# Recognition of the Repressor KstR2 by a Helical Minibinder

A tyrosine on one helix of the HTH-type transcriptional repressor KstR2, from Bacillota, distinguished the site addressed by this 64-residue minibinder. It offered a ring for packing and a hydroxyl for hydrogen bonding, next to a largely hydrophobic surface. Every structure and binding effect described here was predicted by computation rather than measured.

Target sequence: MTRKEQKEERRKQILVTALELFVTRGYYDTKISDIAEAVPMSVGLLFHYFESKEVLLQELIKMGAKGTRAAKMTSEIPPDVFLKVFLGQMFSYAKEQPWVFQMFVLMGQTRKAGMPEEARKIASSLDTISSTTRLIKEGQKSGVFRKGDATLMAKCFWASVQGIMEEMALDKNMKAPDPEWIVGLLNGDGSR

Starting binder sequence: MKNFLKDEKALRALQALFRAWFIKKDPMQSEEARERAKQRMKKIKRYLGKYPNVLRQFKKFTGQ

The predicted pose of the binder on its target:
Amino acid sequence: MTRKEQKEERRKQILVTALELFVTRGYYDTKISDIAEAVPMSVGLLFHYFESKEVLLQELIKMGAKGTRAAKMTSEIPPDVFLKVFLGQMFSYAKEQPWVFQMFVLMGQTRKAGMPEEARKIASSLDTISSTTRLIKEGQKSGVFRKGDATLMAKCFWASVQGIMEEMALDKNMKAPDPEWIVGLLNGDGSR
Amino acid sequence: MKNFLKDEKALRALQALFRAWFIKKDPMQSEEARERAKQRMKKIKRYLGKYPNVLRQFKKFTGQ
């Protein structure tokens, strides 16, 4: 293992450990020394990788902020089918990589009042809502999705996903719900 | 339009494309695993070439 590979492995160990502690104990109740102990490594070595707890949080939030982009719908695939495939794979991947559930929990916590301002800015700059809004507008134009405030519909969609991910983080035996139940909230005529 | 929805192999290919994309974007995956996922995406995209609008939708949604 090269020196670069060793450094990257240690960086990942710190990130995974911090993510778990921030989620289970809370950001403010987790000290750098707690993270160092849990990895384990010395506090001094940890500071070589991340200069502060706030920087560590920012890096975690940036990782979770890598989201979807707006999509222009096509006649080949209806937007509801596209979203069902996406959600199905997201839930399936999250079941195999449990830290994904923890990241959803941390992202939700970071938007709350009292969290560090720069991390809140990064979390709030996610364009997932705007990209989903554009997808919903395309489905409304084609008649697949019901009429209404597309931005609010996108927020409802992601609020549902957020709640599901939080529940799955707490209950390892919970099965992922059928994506139809979530995407169906957007459906127009004929959904009865 | 019904061509894609009735093409079960194409639907499974899209599922596999999203799966490989999730691996490729996951910084906790090894570089070897991400590179393998990148190569799988290239092969799946070649297969889905008969549905160019599906590939365009995927690219706009994922940036890939």

In the starting model, the binder's second helix lay along the target from Phe82 to that tyrosine, Tyr93. The following loop reached the target's Lys12 and Trp99, while the first and fourth helices met its loop around Ile77. Each mutant was made from, and compared with, the working design, meaning the best binder so far.

(1) With methionine 1 to glutamine and lysine 60 to phenylalanine in place, the target was predicted to be engaged about as well as by the starting binder. The binder's terminal Met1 had rested against target Ser75, and Lys60, in its fourth helix, against target Ala71. The mutant could not be placed reliably, so its contacts remained unknown. Neither substitution was kept.

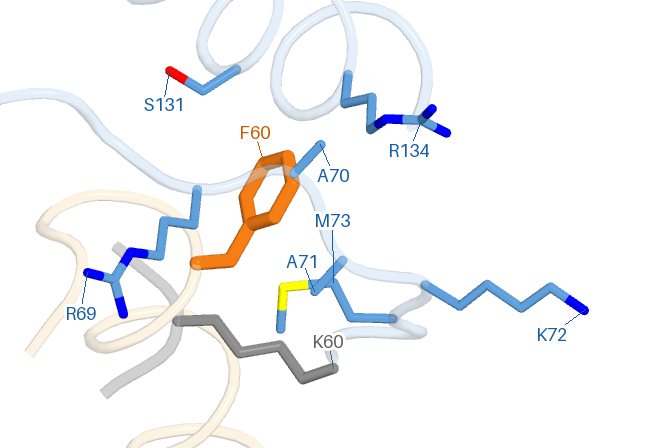
Lysine 60 to phenylalanine near target Ala71 and Lys72, with the old side chain gray, the new one orange and the target's residues blue. These views use one predicted model apiece and draw its polar contacts as dashes; the text goes by what most predictions agree on, which may be fewer bonds.

(2) Grafting phenylalanine 61 to glutamine onto the working design improved its predicted grip. In the fourth helix, Phe61 had nestled among target Thr68, Ala71, Phe82, Phe86 and Leu135, with a backbone hydrogen bond to Arg69. Glutamine retained only Ala71, and some contacts with target Glu76 and Ile77 disappeared elsewhere. These losses did not explain the improvement, although a bulky ring may have been awkward beside the target's loop. Gln61 was carried forward.

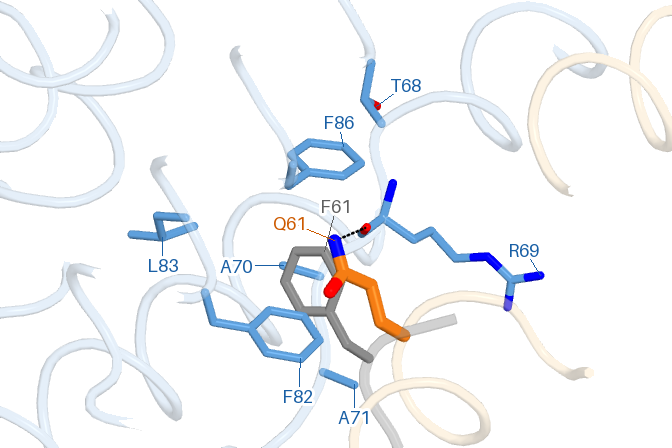
Phenylalanine 61 to glutamine, with target Ala71, Phe82 and Phe86.

(3) Once leucine 14 to tyrosine was made, the modelled interaction was essentially preserved. Leu14, in the second helix, had touched target Val85. The longer tyrosine also reached target Ile77, as did the binder's Gln57, but the added packing brought no evident advantage, and the working design stayed unchanged.

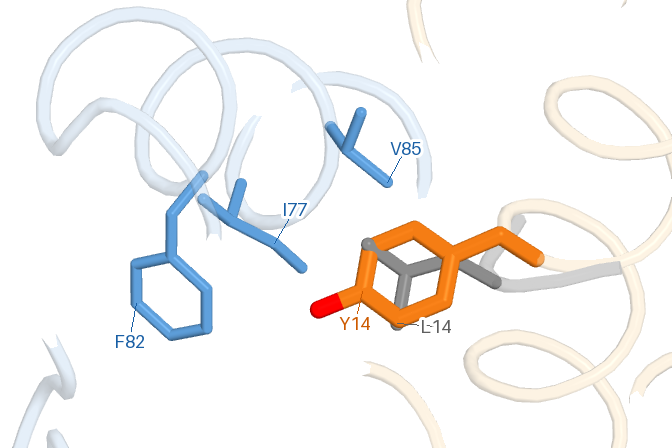
Leucine 14 to tyrosine, with target Ile77, Phe82 and Val85.

(4) Predicted binding under glutamine 15 to glutamate and asparagine 53 to glutamate was roughly preserved. Position 15, in the second helix, shifted from target Val85 to Gln89. Position 53, in the fourth, left target Glu76 and merely grazed Ile77, possibly because like charges repel. Neither substitution was retained.

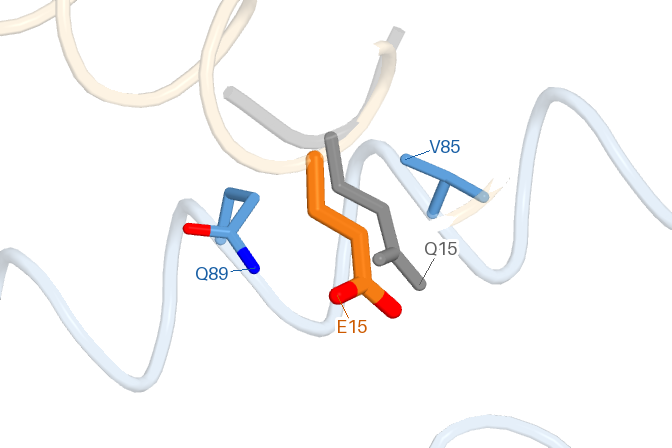
Glutamine 15 to glutamate, with target Val85 and Gln89.

(5) The mutant combining leucine 14 to tyrosine with arginine 19 to histidine had greater computed affinity than the working design. Tyr14 again spanned target Ile77 and Val85. Further along the second helix, Arg19 had leaned on target Tyr93 and formed a salt bridge with Glu96, whereas histidine hydrogen-bonded to Glu96. The binder's Lys25 also gained hydrogen bonds to the target backbone at Lys66 and Gly67. Since Tyr14 alone had been neutral, the compact histidine probably made the difference, by itself or in concert with the tyrosine. Both were kept.

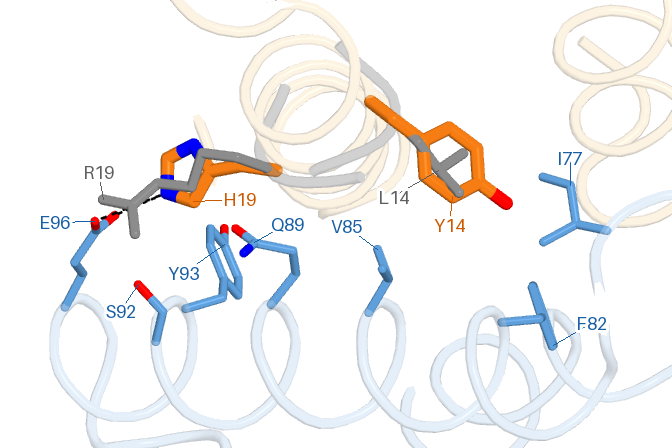
Arginine 19 to histidine and leucine 14 to tyrosine, with target Ile77, Val85, Tyr93 and Glu96.

(6) Predicted binding with phenylalanine 18 to histidine and lysine 25 to arginine worsened sharply. In the second helix, Phe18 had sat against target Phe82, Val85, Phe86 and Gln89, while Lys25 had bonded to the target backbone. No dependable arrangement emerged for the mutant. A smaller, polar ring plausibly suited that hydrophobic patch poorly, but the arginine could also have been responsible. Both were discarded.

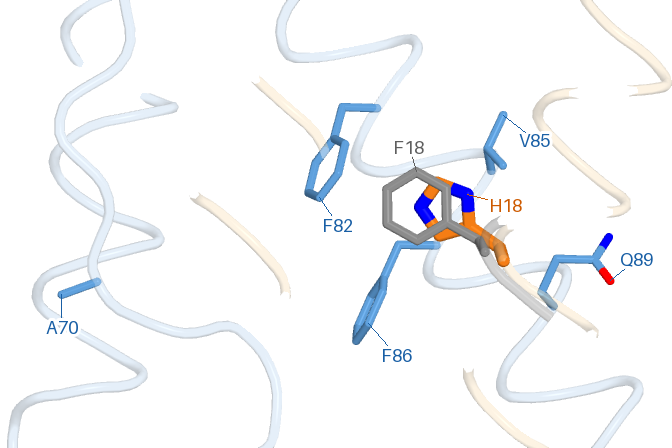
Phenylalanine 18 to histidine, with target Phe82, Val85, Phe86 and Gln89.

(7) With phenylalanine 22 to tryptophan and aspartate 26 to serine in place, the target was predicted to be engaged far less well. Phe22, in the second helix, had fitted among target Phe86, Gln89, Met90 and Tyr93. Asp26, in the following loop, had hydrogen-bonded to target Tyr93 and lain against Trp99. Tryptophan may have been too large, or serine too short, but the mutant's position was too uncertain to tell. The pair was dropped.

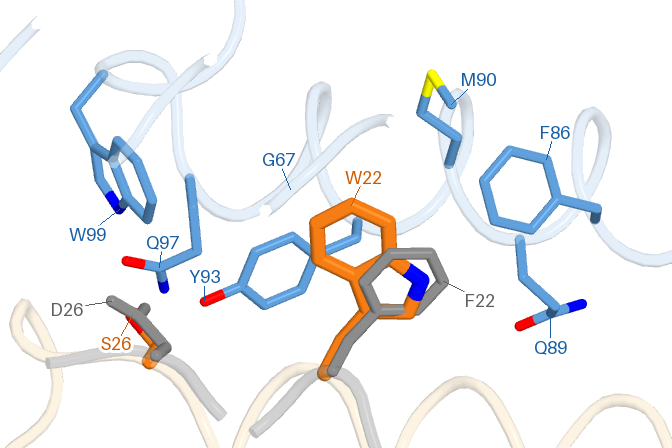
Phenylalanine 22 to tryptophan and aspartate 26 to serine, with target Phe86, Met90, Tyr93 and Trp99.

(8) Grafting glutamine 57 to glycine and glutamine 61 to arginine onto the working design loosened its modelled grip. Both lay in the fourth helix. Glycine gave up the contact with target Ile77. Arginine kept target Phe82 and added Ala71, but lacked the hydrogen bond that Gln61 by then made to the backbone of target Lys72. The binder's Lys25 also lost its bond to target Lys66. Either substitution might have caused the decline, and neither was kept.

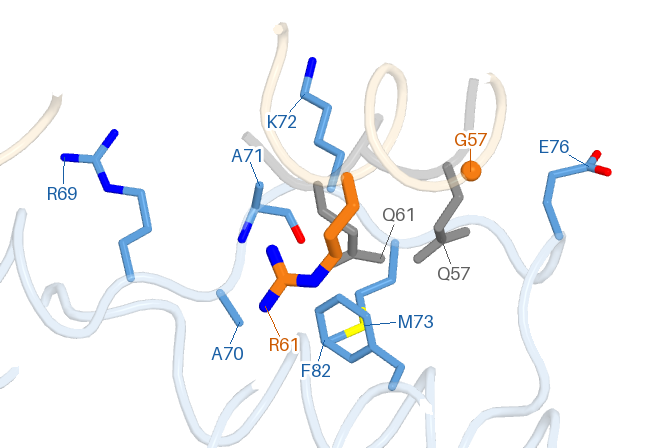
Glutamine 61 to arginine and glutamine 57 to glycine, with target Ala71, Lys72 and Phe82.

(9) Once arginine 56 to serine and glutamine 61 to tyrosine were made, the predicted interaction was severely undermined. Serine removed a salt bridge from the fourth helix to target Glu76. Tyrosine settled among target Thr68, Ala70, Phe82 and Phe86, exchanging the bond to Lys72 for a backbone bond to Arg69. Packing increased elsewhere, but the binder's Lys25 released the target backbone. The resemblance to the original Phe61 suggested that an aromatic ring was unfavorable here, although the lost salt bridge may have contributed. Both were rejected.

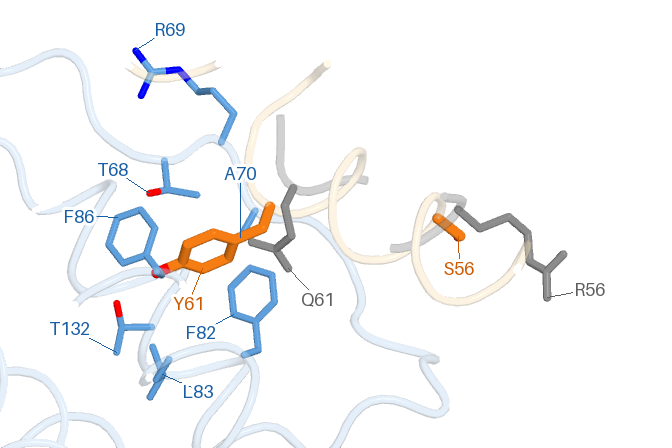
Glutamine 61 to tyrosine and arginine 56 to serine, with target Thr68, Arg69, Phe82 and Phe86.

(10) Computed binding under glutamine 15 to threonine and aspartate 26 to serine was greatly impaired. Gln15 had lain against target Val85 and Gln89, and Asp26 against Tyr93 and Trp99; the new contacts could not be established. Ser26 had now appeared in two steep declines, which cast suspicion on it, though branched threonine also tends to destabilize helices. The working design stood.

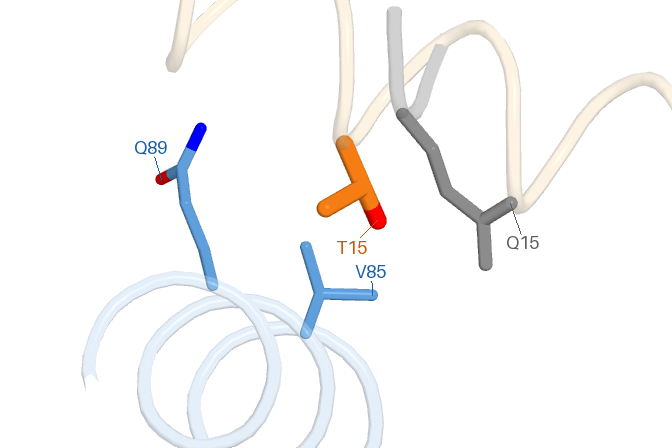
Glutamine 15 to threonine, with target Val85 and Gln89.

(11) The mutant bearing phenylalanine 22 to leucine and glutamine 57 to lysine had much lower predicted affinity than the working design. It yielded no trustworthy model of the complex. Leucine may have underfilled the space between target Phe86 and Tyr93, or lysine may have brought an unwelcome charge to where Gln57 had touched target Ile77. Neither was adopted.

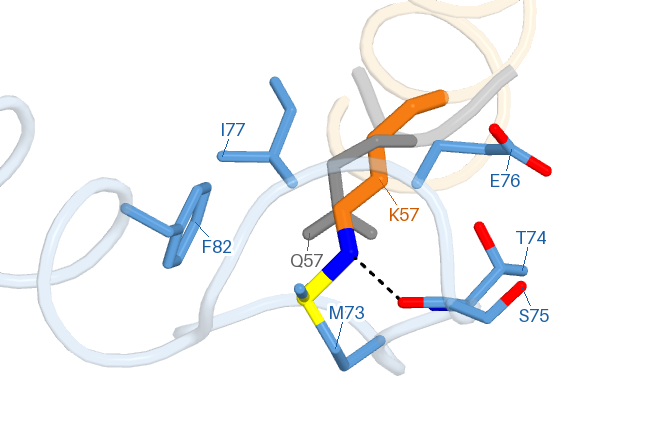
Glutamine 57 to lysine, with target Glu76, Ile77 and Phe82.

(12) Predicted binding with phenylalanine 18 to tyrosine and arginine 56 to lysine improved. Tyr18 kept its ring against target Phe82, Phe86 and Gln89, though not Val85 in this model. Lys56 made no lasting contact in place of the salt bridge to target Glu76, and the binder's Lys25 lost its bonds to the target backbone. Tyrosine may have suited a hydrophobic patch with a polar edge, but the contacts did not account for the gain. Both substitutions were carried forward.

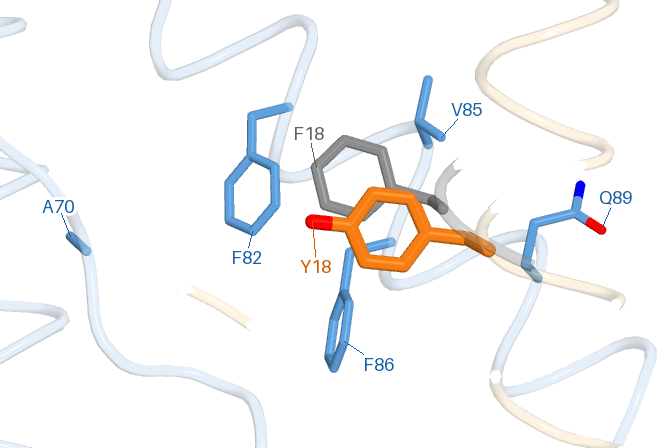
Phenylalanine 18 to tyrosine, with target Phe82, Val85, Phe86 and Gln89.

(13) With aspartate 26 to asparagine and glutamate 31 to methionine in place, modelled engagement of the target was far poorer. Asp26 had by then been hydrogen-bonded to both Tyr93 and Trp99 of the target, whereas Glu31, in the third helix, had no stable partner there. The mutant's placement was unreliable. Because asparagine preserves size but removes charge, the result hinted at a need for the carboxylate, without excluding an effect of methionine. Both were set aside.

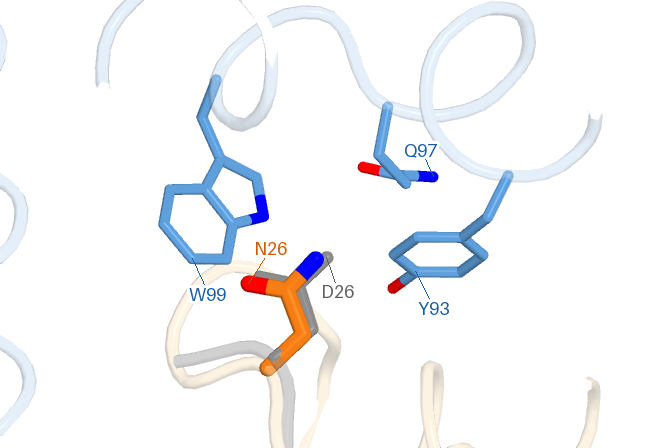
Aspartate 26 to asparagine, with the mutant laid onto the earlier design's pose beside target Tyr93, Gln97 and Trp99.

(14) Grafting leucine 5 to phenylalanine onto the working design greatly loosened its predicted grip. From the first helix, both side chains touched target Pro78 and Val81, and the only loss was packing between the binder's His19 and target Tyr93. The contacts hardly explained so large an effect; perhaps the bulkier ring disturbed the seating of the helices. Leucine was retained.

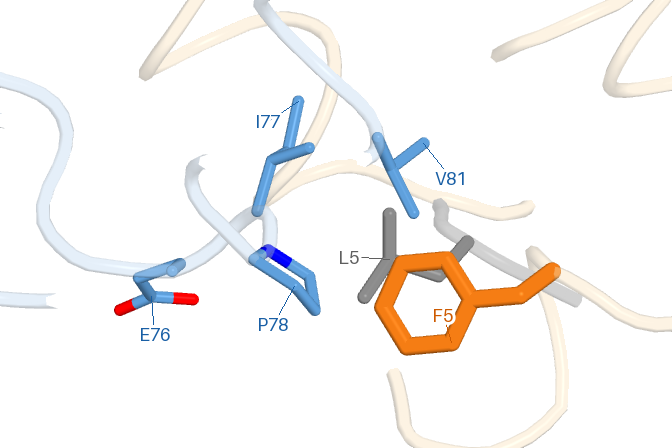
Leucine 5 to phenylalanine, with target Pro78 and Val81.

(15) Once proline 27 to glutamate and glutamine 57 to glycine were made, the computed interaction was strengthened. Pro27, in the loop after the second helix, had rested on target Met63. Glutamate instead lay along target Lys66, forming a salt bridge, while its backbone hydrogen-bonded to target Lys12. Gly57 left target Ile77 and only brushed Glu76. Elsewhere, the binder's Trp21 gained target Ala70 and Ala71, Met1 gained Ile77, and Asn53 lost Glu76. Charge pairing was a plausible cause, though neither substitution was tested alone. Both were kept.

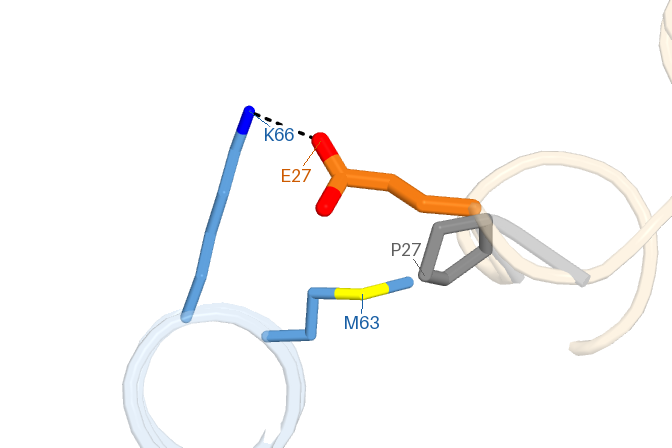
Proline 27 to glutamate, with the old binder laid onto the new pose beside target Met63 and Lys66.

This last mutant was the best design overall: MKNFLKDEKALRAYQALYHAWFIKKDEMQSEEARERAKQRMKKIKRYLGKYPNVLKGFKKQTGQ

It carried Tyr14, Tyr18, His19, Glu27, Lys56, Gly57 and Gln61. Its predicted binding was far better than that of the starting binder, and its interface was modelled with confidence.

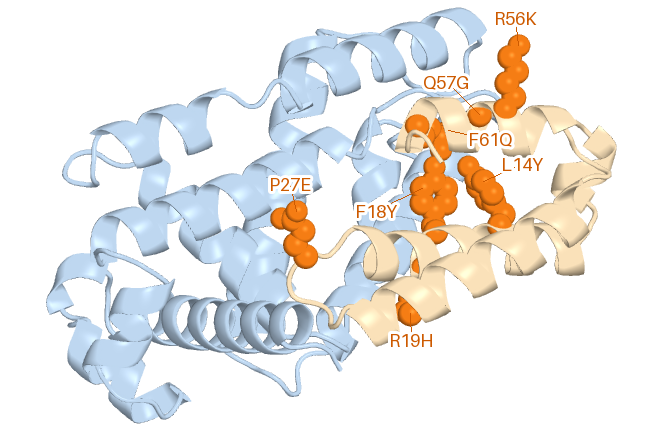
The whole final complex, with the target pale blue, the binder pale orange and the side chains that differ from the start as orange spheres.

The predictions favored a binder whose second helix presented aromatic rings to the target's hydrophobic surface: Tyr14 over Ile77 and Val85, Tyr18 against Phe82 and Phe86, and Phe22 among Phe86, Met90 and Tyr93. Around this core they favored polar partners, with histidine at 19 for target Glu96, aspartate at 26 for target Tyr93 and Trp99, and glutamate at 27 for target Lys66. On the flank, leucine at 5 suited target Pro78 and Val81, and glutamine at 61 suited the backbone of the target's loop.

The predictions disfavored phenylalanine at binder positions 5 and 61, even where it made more contacts. Less certainly, because the evidence came from paired substitutions, they argued against histidine at 18, tryptophan or leucine at 22, arginine or tyrosine at 61, and loss of the carboxylate at 26.